# A helical minibinder against a helix-turn-helix protein

The target is a DNA-binding helix-turn-helix protein, or possibly one domain of it. The site is a largely helical surface in the second half of its sequence, bordered by loops. The binder is a minibinder of 70 residues.

Target sequence: MQNIVEFIKEEMSNRGMTYDLLAEKAGTTRQNLWTKLNKNTRPNFETVRKILAALDYDLVVEKKKGAADPGEKEIADFFASTDEEQVSYECVQALFSTMGYSLELKTHKNEENVKQGIDNY

Starting binder: HLSKEEKKKLQKKRLKDAYKEFMKKYGDKISDEFKKNIKKFVDIIDEEIESGVDLQLMIDAFERVMKIYQ

Co-folded model of the target and the binder:
Amino acid sequence: MQNIVEFIKEEMSNRGMTYDLLAEKAGTTRQNLWTKLNKNTRPNFETVRKILAALDYDLVVEKKKGAADPGEKEIADFFASTDEEQVSYECVQALFSTMGYSLELKTHKNEENVKQGIDNY
Amino acid sequence: HLSKEEKKKLQKKRLKDAYKEFMKKYGDKISDEFKKNIKKFVDIIDEEIESGVDLQLMIDAFERVMKIYQ
């Protein structure tokens, strides 16, 4: 999976979106957003999720191969017990990859072509 | 009893031991892609422990995942 901070910046550039506008949509300040994207090498999971939601993306956990049965339980237990502000996006992504799961981006804009956008934990 | 630095050392040791034990036993029996994913996870966790984050739950999960691939 590519660097998520670089992806976000590329999307901002492609859309002509300013830090002010993205911060407003993500429920944060311009200064906080700028710091998170330019001074933080591993932003936390909650921050990434909120920024991506402001860009009309949902994070979806996908089973990529014959992942072990405990993998689904481990993912569910992780989200039930973990503060998303205390773990980085990259850390969660890496853990899930060791179980054969990936974090994928799904856009809301193609809802008609994707009948099932339900997360599979 | 345990200081912040002692907790870091303990977590790093658990991570290193789990990684070394798994790679010694299965390293020649798993794909390069899987090795890469495991190494990436270990490196990220080691850096976050050093920065002061308590990652006991992540290390516990990693140890369980390694047992799945026995």

Every structure and outcome here is a computer prediction, not an experimental finding. Each step mutates the binder and compares the result with the reference, the best design up to that point.

## Step 1: F41→E + E48→R + M58→Q + I68→T

This variant ranks lower than the starting design and has no reliable pose. In the reference, binder F41 lies against target A94, L95 and T98, M58 against F78, C91 and L95, and I68 against P70, while E48 hydrogen-bonds to S88. Three nonpolar side chains turn polar and one charge reverses, so no single cause can be identified.

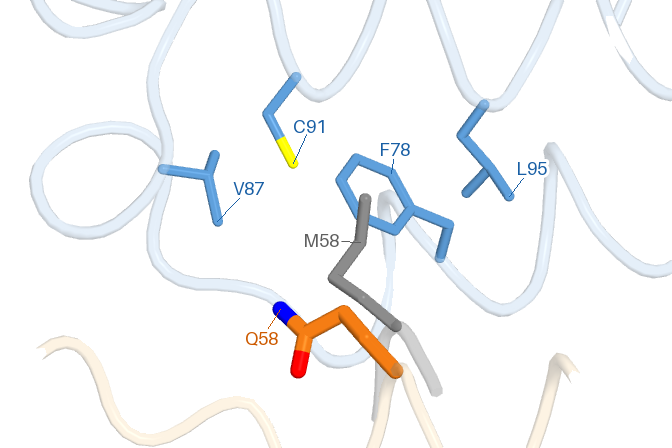
M58→Q, overlaid on the reference pose beside target F78, V87, C91 and L95, with the old side chain gray, the new one orange and target residues blue. Each close-up shows one of several predicted models, with close polar atoms joined by dashes; only those that persist from model to model count as bonds in the text.

## Step 2: F41→K + I44→V + E47→D + L57→F

Predicted affinity decreases, and the binder's placement becomes uncertain. Lysine puts a charge in the nonpolar site of F41. Valine shortens binder I44, which rests on target R42, E90 and C91, and aspartate shortens the salt bridge partner of R42. Phenylalanine enlarges L57, which only grazes target S81 and T82. Any of these could contribute.

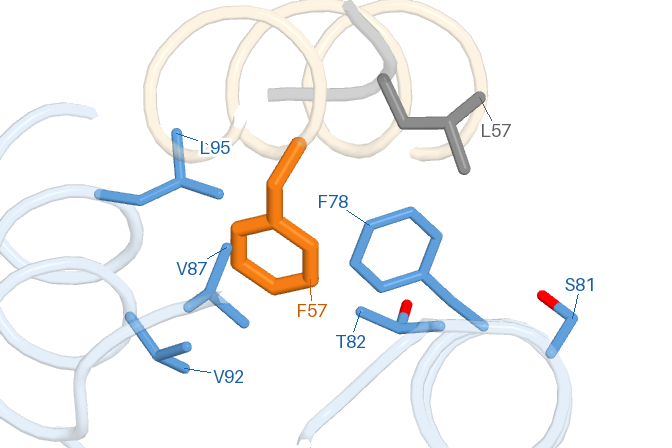
L57→F with target F78, S81, T82, V87, V92 and L95.

## Step 3: Y69→F

On its own, Y69→F ranks lower, with no dependable pose. The tyrosine, in the binder's third helix, hydrogen-bonds to the backbone of target T98. Phenylalanine keeps the ring and lacks only the hydroxyl, which suggests that this bond helps anchor the helix.

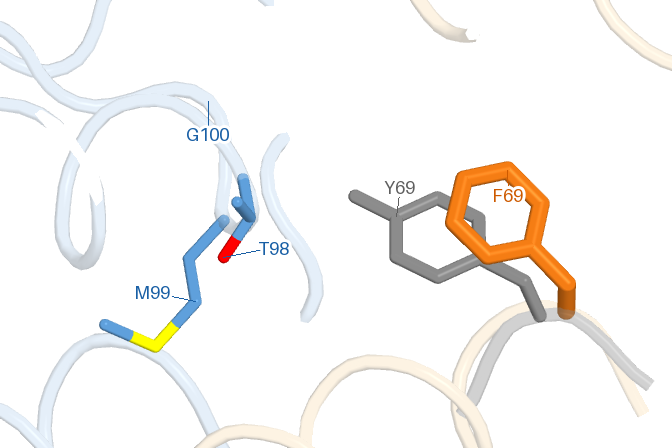
Y69→F, overlaid on the reference pose beside target T98, M99 and G100.

## Step 4: E48→D

Predicted affinity decreases with E48→D, and no clear binding mode emerges. The glutamate reaches from the binder's second helix to hydrogen-bond with target S88. Aspartate has the same charge but is one methylene shorter and less suited to helices, so reach or helix stability may be what suffers.

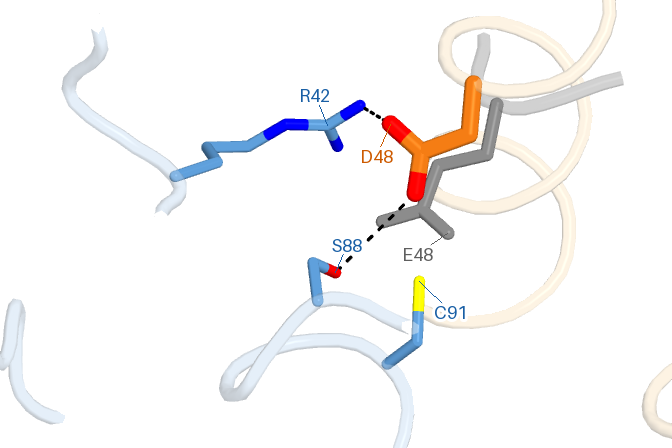
E48→D with target R42, S88 and C91.

## Step 5: N37→Y + K40→I + F41→L + M58→G

The combination ranks lower and cannot be placed with confidence. Binder N37, which sits against target S97, becomes bulkier, while K40 has no stable contact to lose. The smaller side chain at 41 and the absent one at 58 plausibly leave target L95 poorly covered, though their effects are not separated.

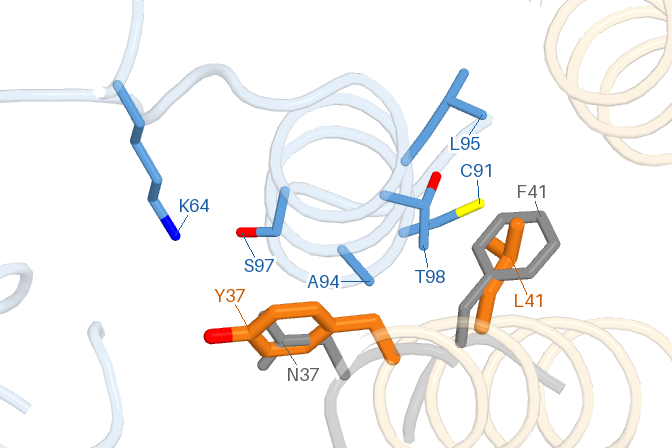
F41→L and N37→Y with target C91, A94, L95, S97 and T98.

## Step 6: I30→L + I45→M + V53→I + R64→E

The ranking is about the same, and the starting design remains the reference. Binder L30 stays off the interface, M45 meets target C91 as isoleucine did, and I53 settles against Q86. Charge reversal at binder 64 removes the salt bridge to target E74. Elsewhere, binder L57 gains S81, M58 trades F78 for V92, and I68 leaves P70. Gains and losses may cancel.

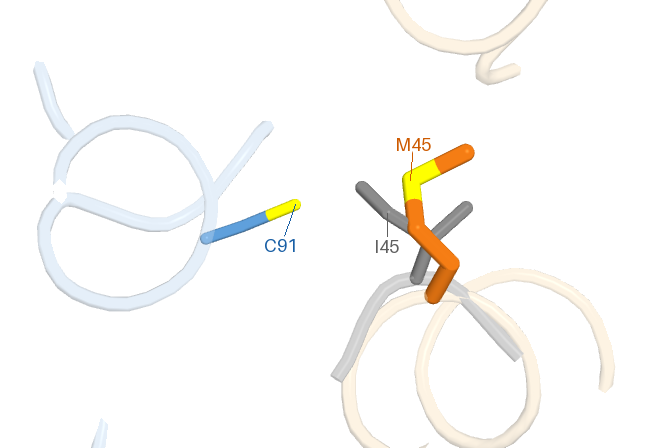
I45→M with target C91.

## Step 7: I45→M + A61→P + I68→V + Y69→F

Together these mutations decrease predicted affinity and leave the pose unresolved. Y69→F is already unfavorable alone, and proline probably distorts the third helix where A61 faces target L95. Nothing can be concluded about the milder changes beside target C91 and P70.

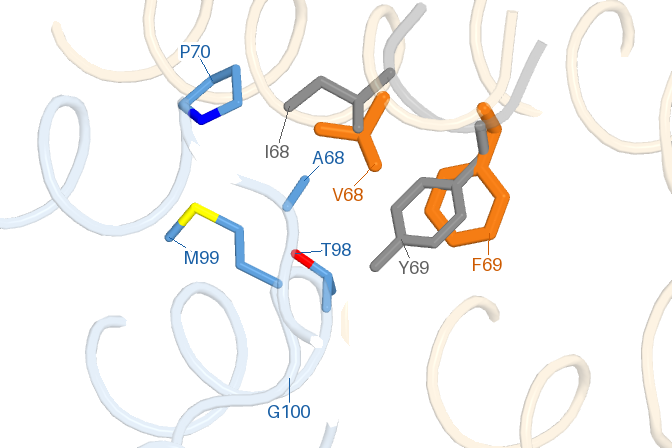
I68→V and Y69→F, overlaid on the reference pose beside target A68, P70, T98, M99 and G100.

## Step 8: L55→Q

L55→Q ranks far higher and becomes the reference. The leucine, in a binder loop, has no lasting target contact, and glutamine only brushes C91. Binder E48 exchanges its S88 hydrogen bond for a salt bridge with target R42, F34 gains G66, I68 gains E74, and V65 loses T98. The benefit seems indirect: a polar loop residue may help the helices seat differently.

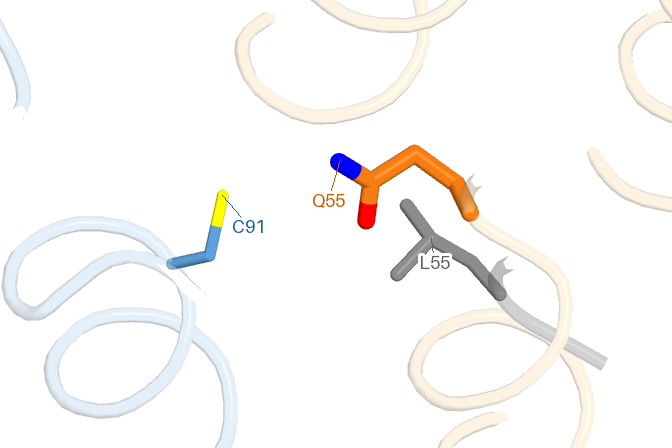
L55→Q with target C91.

## Step 9: F62→M

Predicted affinity decreases sharply with F62→M. Both side chains lie at the edge of target L95. Binder F34 loses target G66, while E48 recovers its bond to S88. These small shifts hardly explain the drop; the rigid ring may support the binder's own core.

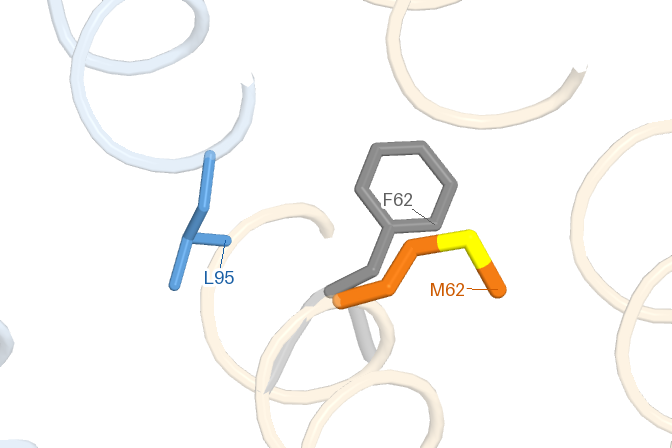
F62→M with target L95.

## Step 10: F41→I

This single mutation ranks far lower and yields no trustworthy pose. The phenylalanine covers target A94, L95 and T98. Isoleucine is also hydrophobic, but it is smaller and β-branched. The site appears to need a broad, flat ring, consistent with the lower-ranking variants carrying glutamate, lysine or leucine here.

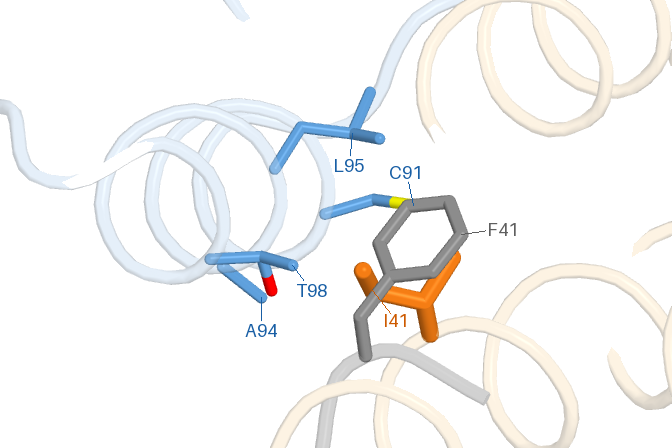
F41→I with target C91, A94, L95 and T98.

## Step 11: F34→W + N37→V + F62→Y + Y69→L

A large decrease in predicted affinity follows, and the pose is ill defined. In the reference, binder N37 and Y69 hydrogen-bond to the backbone of target S97 and T98, which valine and leucine side chains cannot do. Larger rings also replace F34, beside target G66 and G100, and F62, near L95. The lost bonds are likely contributors, but are not isolated.

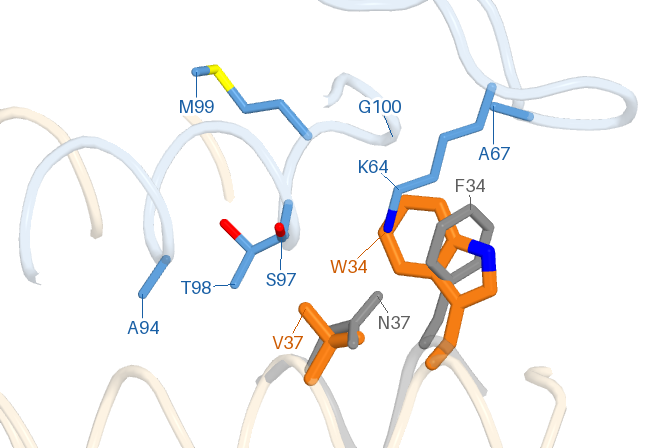
F34→W and N37→V with target K64, A67, A94, S97, T98, M99 and G100.

## Step 12: V65→G

The glycine variant ranks far lower. Valine, in the binder's third helix, fits against target M99, whereas glycine only skims M99 and E74. Removing the side chain probably opens a gap and loosens the helix.

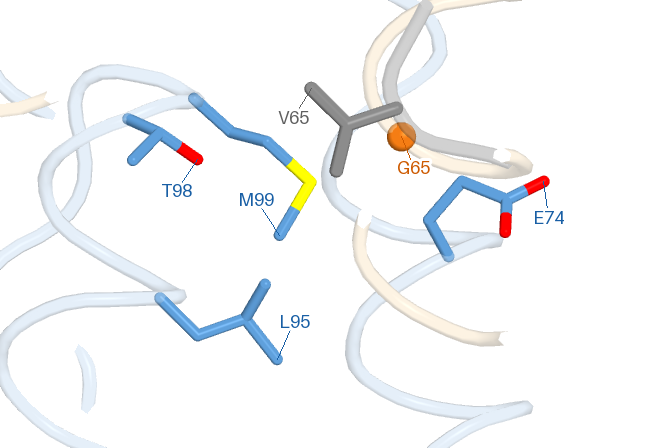
V65→G with target E74, L95, T98 and M99.

## Step 13: N37→G

Here predicted affinity decreases steeply. Asparagine both rests on target S97 and hydrogen-bonds to its backbone. Glycine retains only faint contact with S97 and T98, and binder F34 slips off target G66. The missing amide and a more flexible second helix could both be responsible.

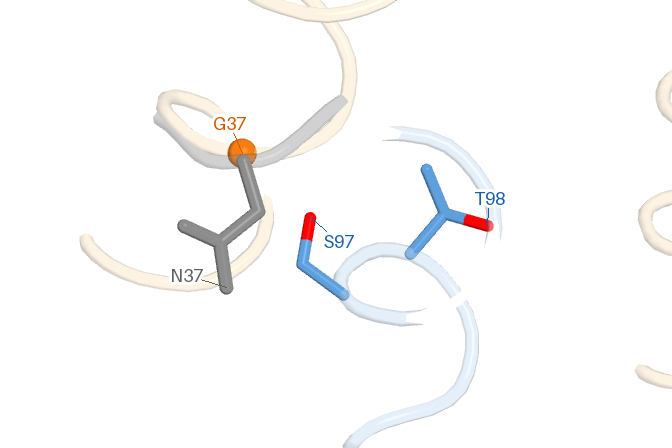
N37→G with target S97 and T98.

## Step 14: F22→V

F22→V ranks higher and is carried forward as the reference. Position 22, in the binder's first helix, makes no sustained target contact before or after. The third helix nevertheless adjusts: L57 gains target Q86, and F62 and V65 close on L95, while A61 leaves L95 and R64 stops packing against E74. The smaller residue may act by repacking the binder internally.

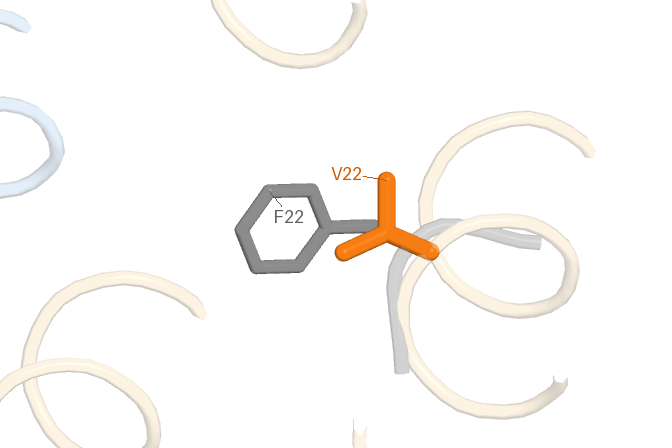
F22→V, with no target residue close enough to be drawn.

## Step 15: I45→V

Predicted affinity is essentially unchanged, so I45→V is not kept. Valine makes lighter contact with target C91 than isoleucine does. Binder R64 returns to target E74, and F41 loses T98. Close packing from position 45 appears dispensable.

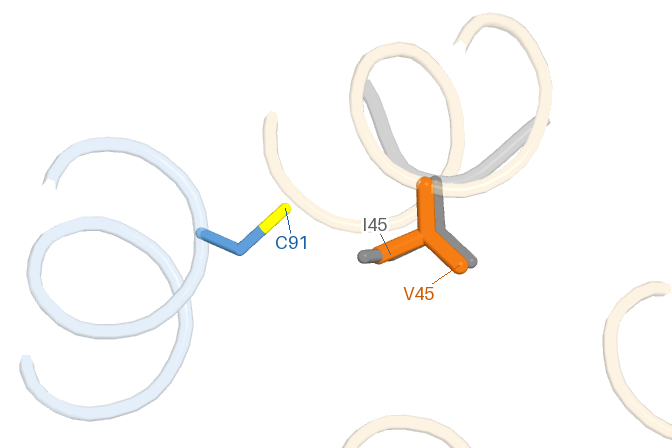
I45→V with target C91.

## Step 16: K40→N

The variant ranks about level with the reference, which stays in place. Lysine, on the binder's second helix, has no persistent partner, and asparagine just reaches target A94. The charge at this peripheral position seems to matter little.

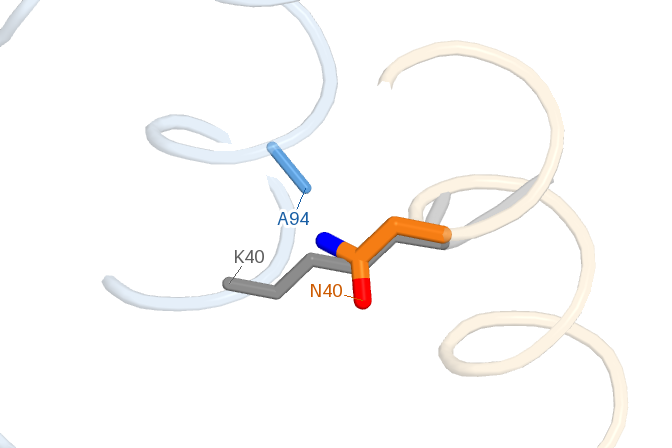
K40→N with target A94.

## Step 17: F34→Q + I45→V + S51→Q + I68→V

Predicted affinity increases, and all four mutations enter the reference. Binder Q34 gives up the ring's packing on target G66 and G100 for light contacts along S97 to G100. V45 grazes target C91, and Q51 comes within reach of R42. V68 keeps target P70 and M99 and swaps E74 for A68. Binder E48 regains S88, and M66 meets T98. I45→V is neutral alone, but the gain cannot be assigned to any one mutation.

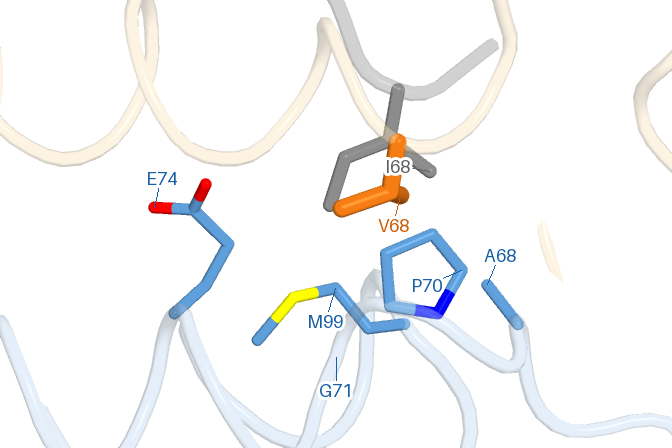
I68→V with target A68, P70, G71, E74 and M99.

## The final design

The best design carries F22→V + F34→Q + I45→V + S51→Q + L55→Q + I68→V. It ranks far higher than the start, and its interface is predicted with confidence.

Final binder: HLSKEEKKKLQKKRLKDAYKEVMKKYGDKISDEQKKNIKKFVDIVDEEIEQGVDQQLMIDAFERVMKVYQ

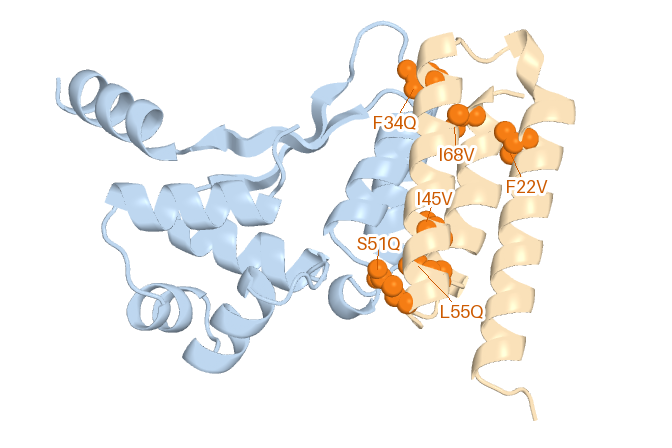
The final complex, with the target pale blue, the binder pale orange and side chains that differ from the start as orange spheres.

## What this target wants

The predictions favor a nonpolar center on the binder's second and third helices. An aromatic ring at 41 covers target A94, L95 and T98, and valine at 65 fits against L95 and M99. Binder M58 lies on target F78, V87, C91 and L95, though it is never tested alone.

Around that center, they favor polar side chains with the right reach: asparagine at 37 and tyrosine at 69 for the backbone of target S97 and T98, and glutamate at 48 for R42 and S88. Binder E47 adds a salt bridge to R42. Positions with little direct contact also count, with glutamine favored at 55, valine at 22 and phenylalanine at 62. Positions 40 and 45 tolerate modest changes.

The predictions disfavor glycine at 37 or 65, and even conservative-looking mutations that remove the ring at 41 or 62, shorten the acid at 48, or delete the hydroxyl at 69.